User: The target is a bacterial glutaredoxin domain-containing protein: MDKVLIFGKDDCPYTSGAREDYIGRGIPFEYINVKKSKDGMKKMLEYSGGRREVPVIVEGKKITVGFGGGT

The starting binder is an antibody Fv: VH: EVQLVQSGAEVKKPGSSVKVSCKASGYTFRYNAISWVRQAPGQGLEWMGEIVLILRKAYYAQKFQGRVTITADESTSTAYMELSSLRSEDTAVYYCARVPVLATHLDYWGQGTLVTVSS VL: NFMLTQPHSVSESPGKTVTISCTRSSGSITSEPVQWYQQRPGSAPTTVIYRYSERASGVPDRFSGSIDSSSNSASLTISGLKTEDEADYYCQSGDISVDSSVFGGGTKLTVL

Backbone model:
């Protein structure tokens, strides 16, 4: 399985919720702070089809925007 | 208008390979996925695999792992499914279908390609 | 690594209501969205319902989708049955653990 990617912002509660959920389930992931990385922001927009809402989560073939019903 | 147009019917011998094409139009190809689904005569739908263009990766049902190869050519907006080591039970209609960005359903389907495997 | 089980066939009279079930064998029915497809004889499938209950464009509101967590199932309900509803119906959901998709076995609806 490919590594899970979580694109988000440190001050987004849904980003924090996603990271805590994956930690709690013992699922390793890479966190990309899109406020601190222009390449990270560019990649997130590519995966989301242009949507800027966070978090964007890439897990295997699945790409989602949001966590727990929120961004 | 979104359209998926597949290549024509094929008659194949056991042990050979078939490659079916799926030409997409009316949407941004690279931001969507293409699934391949087959249906043997009188049988149900069977998911074979999918290419997720933005990830540049294909995914396969375990049953077909090692026999199926799914590719795409972004310059022609065309996806391909190749099934090798054909057997009579591979006789089926093969469909391509679009999975829209951020979705998990197959919203537009090609017309289907009948592949007949017989001696 | 799960199956989606549907009844093999259902039948009902015009004007009546039919419900087609789709039961997930392992893991929760709520883990991944459930979709429903209609296939008339000789035609490619078309989407009827996606994400459990959302109707696809052009689908009459007499088609509806629902879930029941206690039985680990999703259902397609067709009210006001018409003879043109006679078709095969398939449910589908994702299996993210193996990056796959799963179809139910299909249900033949006869309207008589």
């Amino acid at each position: 399985m490919d590594k899970v990617l979580i694109f988000g912002k440190d001050d987004c509660p849904y980003t924090s919720g996603a990271r805590e959920d994956y930690i709690g389930r013992g699922i390793p992931f890479e966190y990309i702070n899109v406020k601190k990385s222009k390449d990270g922001m560019k990649k997130m927009l590519e995966y989301s089809g242009g949507r800027r809402e966070v978090p964007v989560i890439v897990e295997g073939k699945k790409i989602t925007v949001g966590f727990g019903g929120g961004t | 208008e979104v359209q998926l147009v597949q290549s024509g019917a094929e008659v194949k011998k056991p042990g050979s390979s078939v490659k079916v094409s799926c030409k997409a139009s009316g949407y941004t190809f690279r931001y969507n996925a293409i699934s391949w689904v087959r249906q043997a005569p009188g049988q149900g739908l069977e998911w074979m695999g999918e290419i997720v263009l933005i990830l540049r990766k294909a995914y396969y049902a375990q049953k077909f792992q090692g026999r199926v190869t799914i590719t795409a050519d972004e310059s022609t907006s065309t996806a391909y499914m190749e099934l090798s080591s054909l057997r009579s039970e591979d006789t089926a209609v093969y469909y391509c279908a679009r999975v829209p960005v951020l979705a998990t359903h197959l919203d537009y389907w090609g017309q289907g390609t009948l592949v007949t495997v017989s001696s | 690594n799960f199956m989606l089980t549907q009844p093999h066939s259902v039948s009902e009279s015009p004007g009546k209501t039919v419900t087609i079930s789709c039961t997930r064998s392992s893991g929760s029915i709520t883990s991944e969205p459930v979709q429903w497809y209609q296939q008339r004889p000789g035609s490619a499938p078309t989407t009827v319902i996606y994400r459990y209950s959302e109707r696809a464009s052009g689908v009459p509101d007499r088609f509806s989708g629902s879930i029941d967590s206690s039985s680990n199932s999703a259902s397609l309900t067709i009210s006001g049955l018409k003879t043109e509803d006679e078709a095969d119906y398939y449910c589908q959901s994702g299996d993210i653990s193996v990056d796959s998709s799963v179809f139910g076995g299909g249900t033949k609806l006869t309207v008589l």

Where do they meet?

Expert: At a helix and nearby strands and loops of the target. With each chain numbered sequentially, heavy-chain Ile54, Leu55 and Leu102 cover a patch including target Tyr47, Ile63 and Val65. Heavy-chain Arg30, Glu50 and Lys57 form salt bridges with target Glu46, Lys61 and Asp2, respectively, while the light chain meets target Gly60, Lys61 and Lys62. Every structure and binding outcome here comes from computation, not experiment.

User: What does light-chain Glu32Asn do?

Expert: This variant is expected to be a weaker binder than the start. The glutamate, in CDR-L1, lies against target Lys62 and forms a salt bridge with it. Asparagine yields no reliable pose, plausibly because a neutral amide cannot replace that charge pairing.

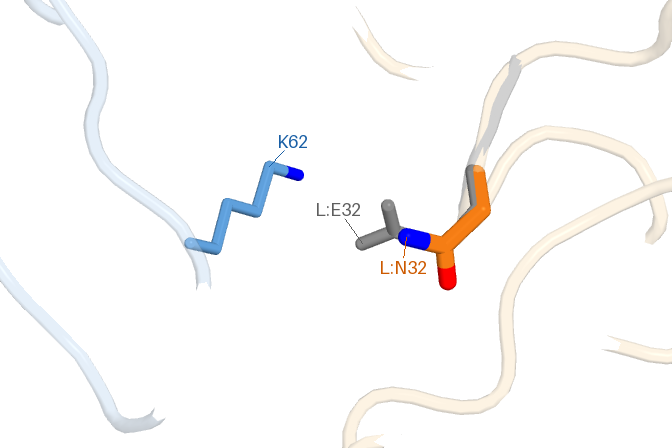
Light-chain Glu32Asn overlaid on the earlier pose near target Lys62, with the old side chain gray, the new one orange and target residues blue. In every panel, a dashed line is a polar contact in that particular model; the text goes by what most predictions agree on, which may be fewer bonds.

User: And heavy-chain Ile54Leu with heavy-chain Leu102Ile?

Expert: A weaker binder is expected. Ile54 in CDR-H2 rests on target Glu46 and Tyr47, and Leu102 in CDR-H3 on target Ile63 and Val65. The variant cannot be placed with confidence. Both swaps only move a branch, so shape seems to matter, though either could be responsible.

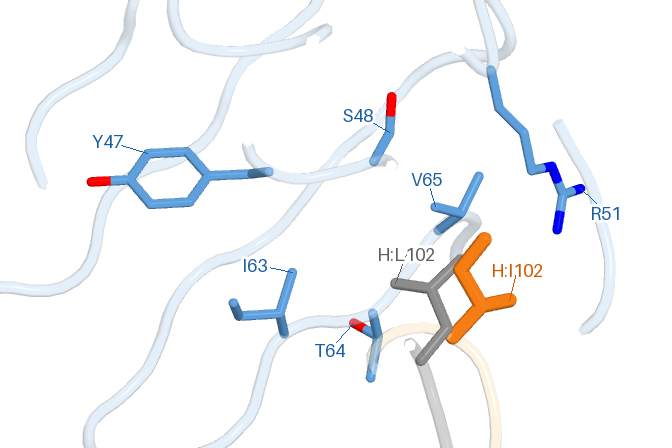
Heavy-chain Leu102Ile near target Tyr47, Ile63 and Val65.

User: What about light-chain Ile96Asp?

Expert: Predicted binding is about the same, so the start remains the working design. Like isoleucine, aspartate at this CDR-L3 position touches target Lys62, and it adds a salt bridge. However, light-chain Glu32 stops packing against that lysine, which may cancel the gain.

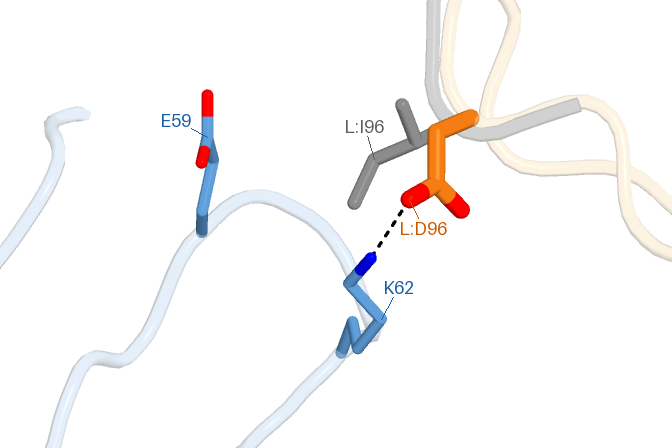
Light-chain Ile96Asp beside target Glu59 and Lys62.

User: How does heavy-chain Tyr31Asp fare?

Expert: It is expected to be a weaker binder. The CDR-H1 tyrosine only grazes target Glu46, and the aspartate variant has no dependable pose. Bringing one acid near another may cause repulsion.

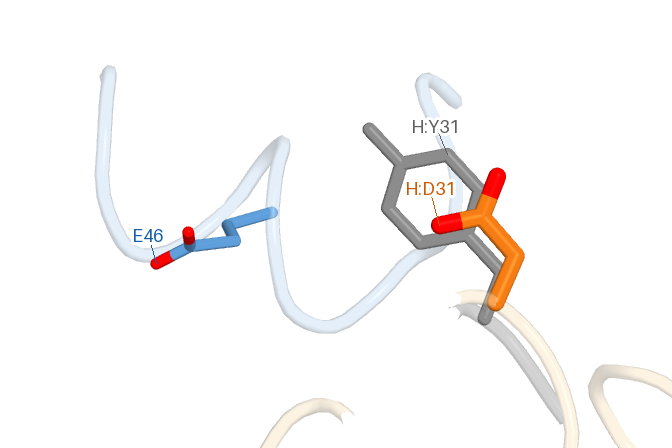
Heavy-chain Tyr31Asp overlaid on the earlier pose beside target Glu46.

User: Suppose heavy-chain Leu102Glu comes with light-chain Ile96Val?

Expert: The prediction is a weaker binder, with its placement uncertain. Glutamate puts a charge where leucine covered the nonpolar target Ile63 and Val65, while valine trims a side chain that met target Lys62. Burying a charge is usually costly, but the two effects are not separated here.

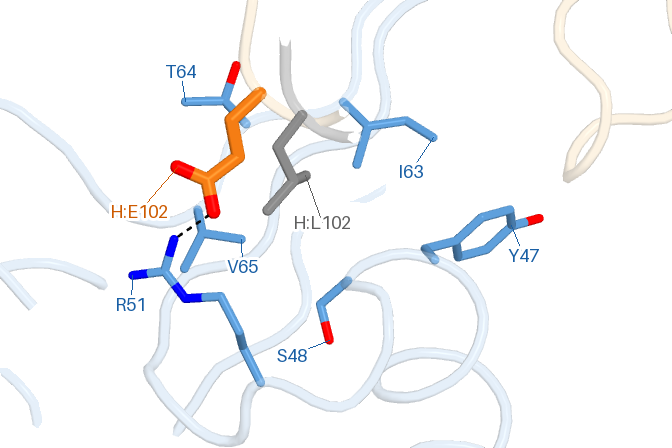
Heavy-chain Leu102Glu near target Arg51, Ile63 and Val65.

User: What happens with heavy-chain Ile54Val?

Expert: This is expected to be a stronger binder, and it becomes the working design. Valine keeps isoleucine's contacts with target Glu46 and Tyr47, while light-chain Glu32 loses its packing against target Lys62. Those contacts do not explain the gain. Perhaps a smaller side chain that still branches near the backbone fits the helix more easily.

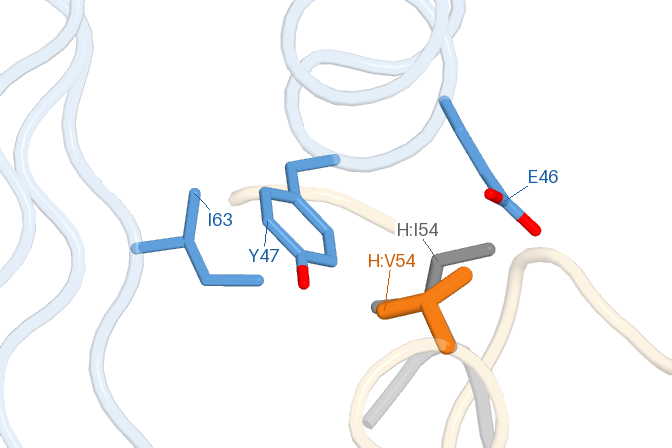
Heavy-chain Ile54Val with target Glu46, Tyr47 and Ile63.

User: And heavy-chain Leu102Trp?

Expert: Expect a weaker binder than the working design. Leucine's fit against target Ile63 and Val65 gives way to an unresolved pose. Tryptophan is also hydrophobic, so its broad, rigid rings are the likely difficulty.

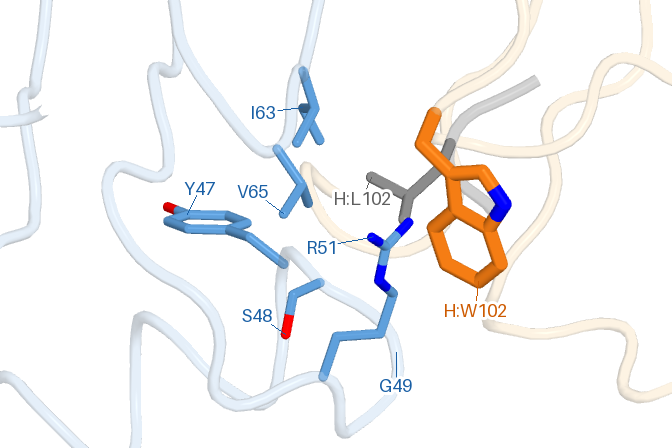
Heavy-chain Leu102Trp near target Tyr47, Ile63 and Val65.

User: What does light-chain Asp99Glu do?

Expert: It is expected to be a far weaker binder. The CDR-L3 aspartate nestles against target Gly60 and Lys61 and hydrogen-bonds to the lysine's backbone. Glutamate keeps the charge yet gives no trustworthy pose, suggesting that this target loop leaves little room for extra length.

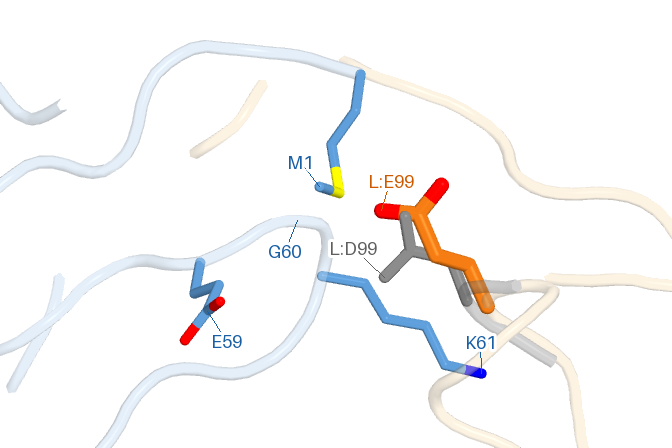
Light-chain Asp99Glu beside target Gly60 and Lys61.

User: How about light-chain Ile96Thr?

Expert: Little change in binding is expected, and the swap is not kept. Isoleucine leans on target Lys62, whereas the smaller, polar threonine leans on target Glu59, apparently an even trade.

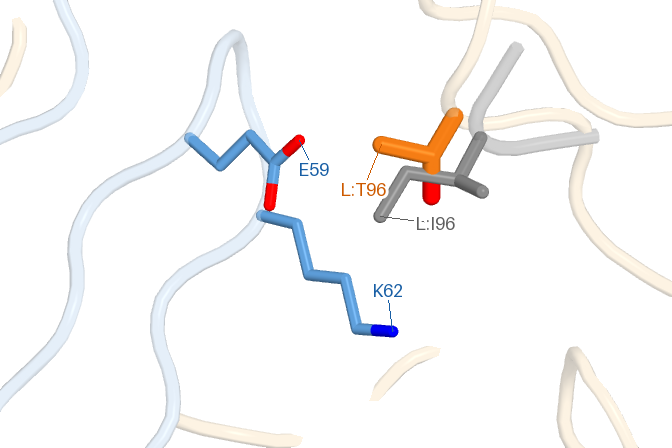
Light-chain Ile96Thr with target Glu59 and Lys62.

User: And light-chain Ile96Thr together with heavy-chain Thr104Tyr?

Expert: That pair is expected to make a weaker binder. Light-chain Thr96 again meets target Glu59. Heavy-chain Thr104 had no consistent contact, but tyrosine reaches target Lys62 and Thr64. Heavy-chain Val101 also gains target Ile63, and heavy-chain Leu102 gains target Thr64. Since the light-chain swap alone was neutral, the tyrosine is the likely cause, although the added contacts do not show why.

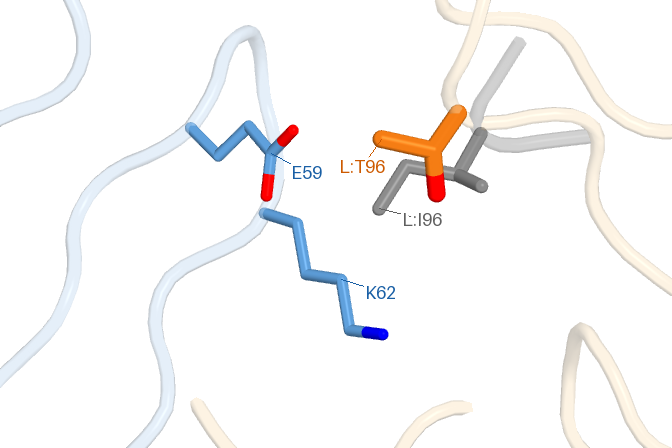
Light-chain Ile96Thr in the paired variant, near target Glu59 and Lys62.

User: What about heavy-chain Val101Leu with light-chain Asp99Ser?

Expert: A far stronger binder is expected, and both swaps enter the working design. Leucine, like valine, only brushes target Tyr47, Ser48 and Gly49. Serine gives up aspartate's backbone hydrogen bond and just skims target Gly60 and Lys61.

The gains lie elsewhere. Heavy-chain Trp47 now packs against target Lys61, heavy-chain Leu55 against target Val58, and light-chain Glu32 against target Lys62, though heavy-chain Val54 leaves target Glu46. The interface may settle more comfortably, but neither swap can take sole credit.

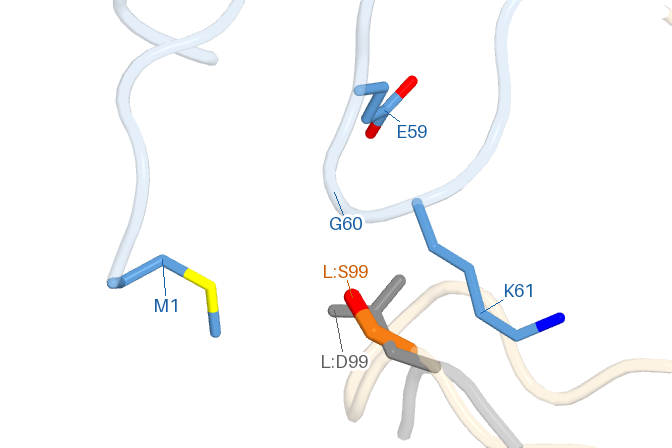
Light-chain Asp99Ser beside target Gly60 and Lys61.

User: How does heavy-chain Val54Phe compare?

Expert: It is expected to be a much weaker binder. Valine sits against target Tyr47, while phenylalanine leaves the pose undetermined. An aromatic ring probably needs more space than the helix allows.

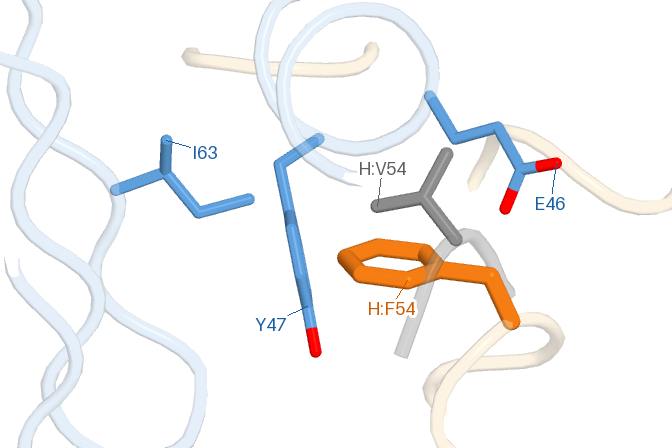
Heavy-chain Val54Phe with target Glu46, Tyr47 and Ile63.

User: And light-chain Ser100Trp?

Expert: The expectation is a far weaker binder. Both side chains make only glancing contact with target Lys61, but the binder's pose shifts. Accommodating so much bulk in CDR-L3 may disturb the wider fit.

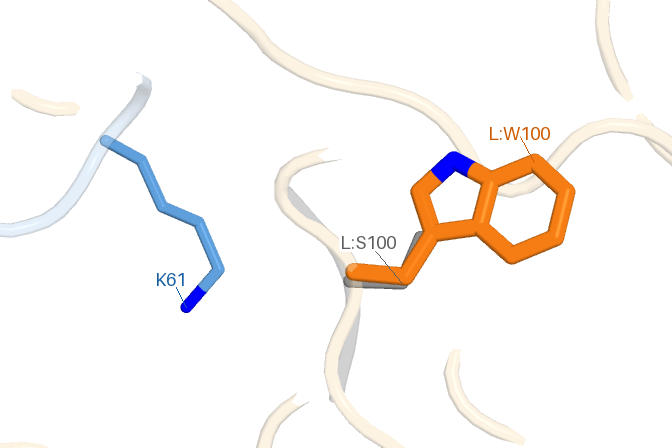
Light-chain Ser100Trp near target Lys61.

User: What comes of heavy-chain Leu102Asp plus light-chain Ser99Gly?

Expert: Together they are expected to give a far weaker binder. Aspartate trades leucine's packing against target Ile63 and Val65 for contact with target Thr64 and a backbone-to-backbone hydrogen bond with Ile63. Glycine forms a backbone hydrogen bond with target Lys61, which serine only skimmed, and heavy-chain Leu101 gains target Ile63.

Meanwhile, heavy-chain Trp47 loses target Lys61, heavy-chain Leu55 loses target Val58, and heavy-chain Tyr59 loses its hydrogen bond to the backbone of target Gly60. The new contacts seem a poor exchange for the lost nonpolar packing.

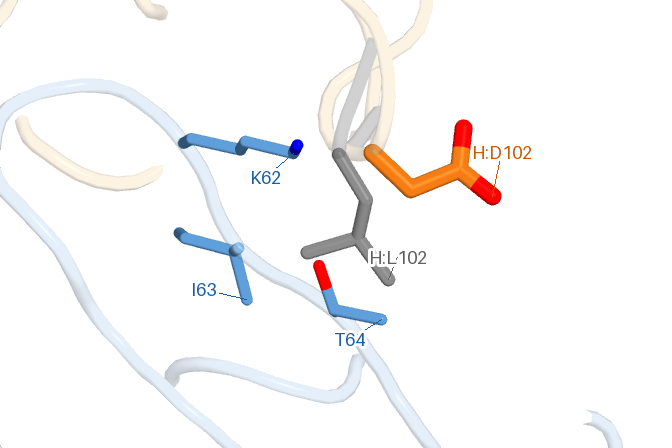
Heavy-chain Leu102Asp near target Lys62, Ile63 and Thr64, with the old binder overlaid on the new pose.

User: What about light-chain Ser101Asp?

Expert: This variant is expected to be a stronger binder and becomes the working design. Serine hardly reaches target Lys61, whereas aspartate forms a salt bridge with it. A short acid in this part of CDR-L3 appears well placed to meet the lysine's positive charge.

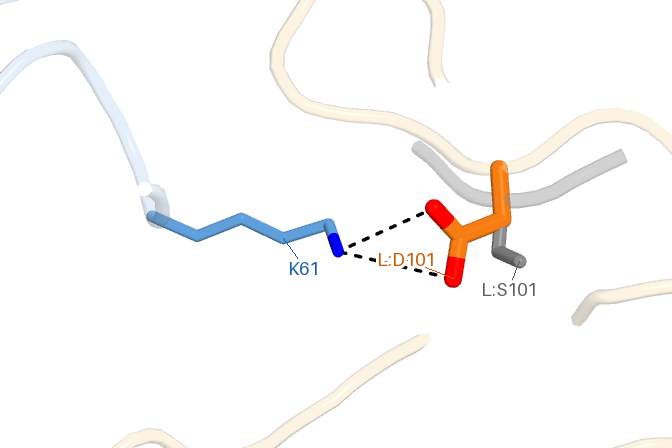
Light-chain Ser101Asp beside target Lys61.

User: And heavy-chain Leu102Gly with light-chain Ser99Arg?

Expert: A much weaker binder is expected, and no convincing pose emerges. Glycine removes the side chain that covered target Ile63 and Val65. Arginine puts a long, positive side chain where serine skimmed target Gly60 and the likewise positive Lys61. Either could account for the loss.

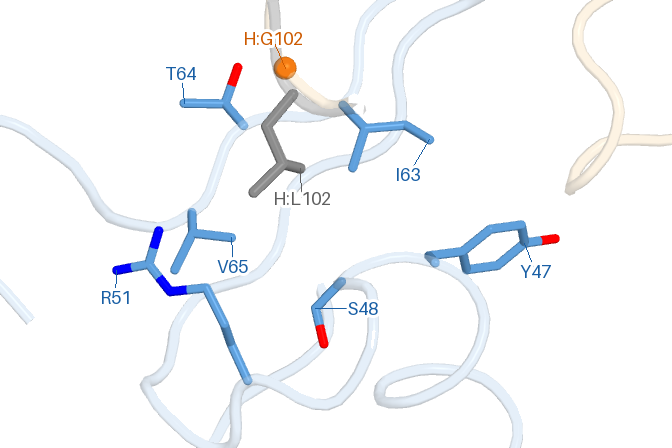
Heavy-chain Leu102Gly near target Tyr47, Ile63 and Val65.

User: How do light-chain Ser28Asp and Ser100Asp fare together?

Expert: They are expected to make a weaker binder. Position 28, in CDR-L1, has no lasting target contact either way, and position 100 still only grazes target Lys61. Heavy-chain Thr104 gains packing with target Lys62 and light-chain Ser99 with target Lys61, while light-chain Glu32 loses its packing with Lys62. These exchanges offer no clear explanation, but neither new acid forms a salt bridge with the target.

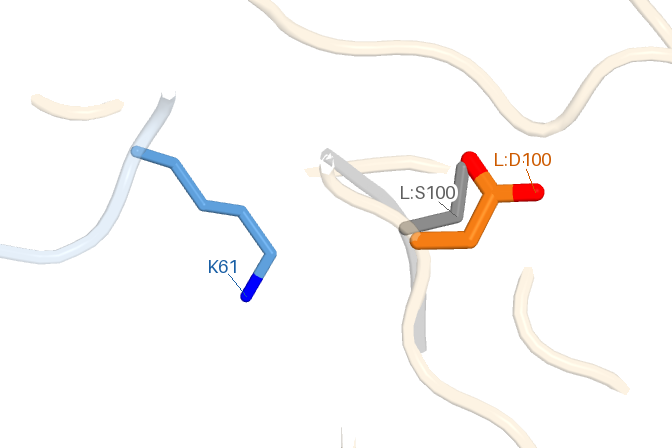
Light-chain Ser100Asp near target Lys61.

User: What does light-chain Gly94Leu do?

Expert: It is expected to be a stronger binder, and the swap is kept. Glycine made no stable target contact, but leucine extends from CDR-L3 to target Lys62, probably covering the lysine's nonpolar stem. Light-chain Ser99 also packs against target Lys61 and hydrogen-bonds to its backbone.

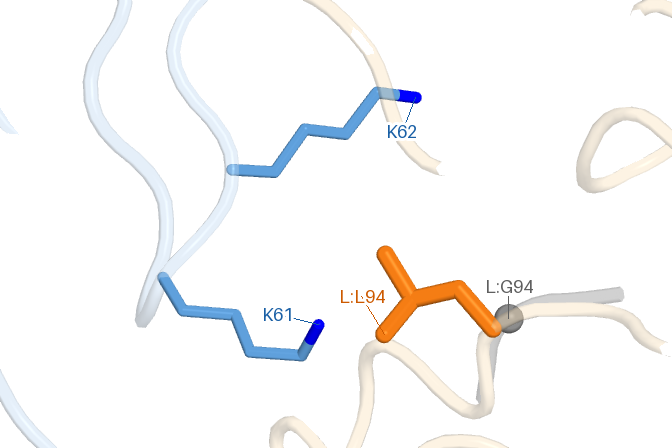
Light-chain Gly94Leu with target Lys61 and Lys62.

User: Which design is best overall?

Expert: The one carrying heavy-chain Ile54Val and Val101Leu with light-chain Gly94Leu, Asp99Ser and Ser101Asp. It is expected to be a far stronger binder than the start, and its interface is modelled with confidence.

Its sequence is: VH: EVQLVQSGAEVKKPGSSVKVSCKASGYTFRYNAISWVRQAPGQGLEWMGEIVLVLRKAYYAQKFQGRVTITADESTSTAYMELSSLRSEDTAVYYCARVPLLATHLDYWGQGTLVTVSS VL: NFMLTQPHSVSESPGKTVTISCTRSSGSITSEPVQWYQQRPGSAPTTVIYRYSERASGVPDRFSGSIDSSSNSASLTISGLKTEDEADYYCQSLDISVSSDVFGGGTKLTVL

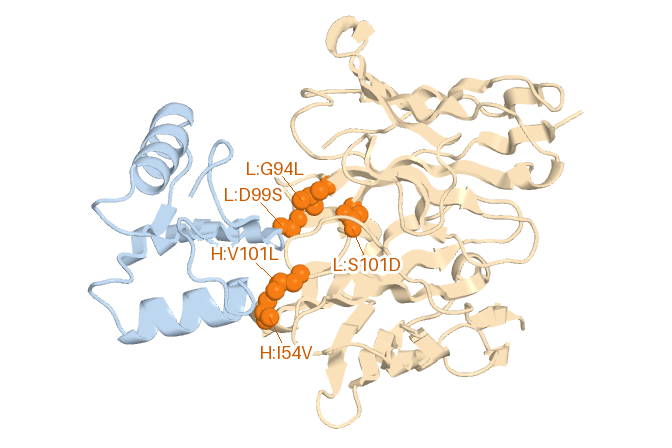
The final complex, with the target pale blue, the binder pale orange and side chains that differ from the start as orange spheres.

User: What does this target want from a binder?

Expert: The predictions favor modestly sized aliphatic side chains over its nonpolar patch: heavy-chain Val54 on target Tyr47, heavy-chain Leu55 across target Tyr47, Val58 and Ile63, and heavy-chain Leu102 on target Ile63 and Val65.

They also favor well-placed charges. Heavy-chain Glu50 and light-chain Asp101 pair with target Lys61, light-chain Glu32 with target Lys62, and heavy-chain Lys57 with target Asp2. Light-chain Leu94 adds packing on target Lys62, while heavy-chain Tyr59 and light-chain Ser99 hydrogen-bond to the target's loop backbone. That serine's benefit is seen only alongside heavy-chain Leu101. Light-chain position 96 is more forgiving, accepting aspartate or threonine.

The predictions argue against large aromatics at heavy-chain positions 54, 102 and probably 104, or at light-chain position 100. They also disfavor long side chains at light-chain position 99 and added acids without a positive partner. Every variant replacing heavy-chain Leu102 is expected to be a weaker binder, although only tryptophan is examined alone, so leucine remains the favored choice there.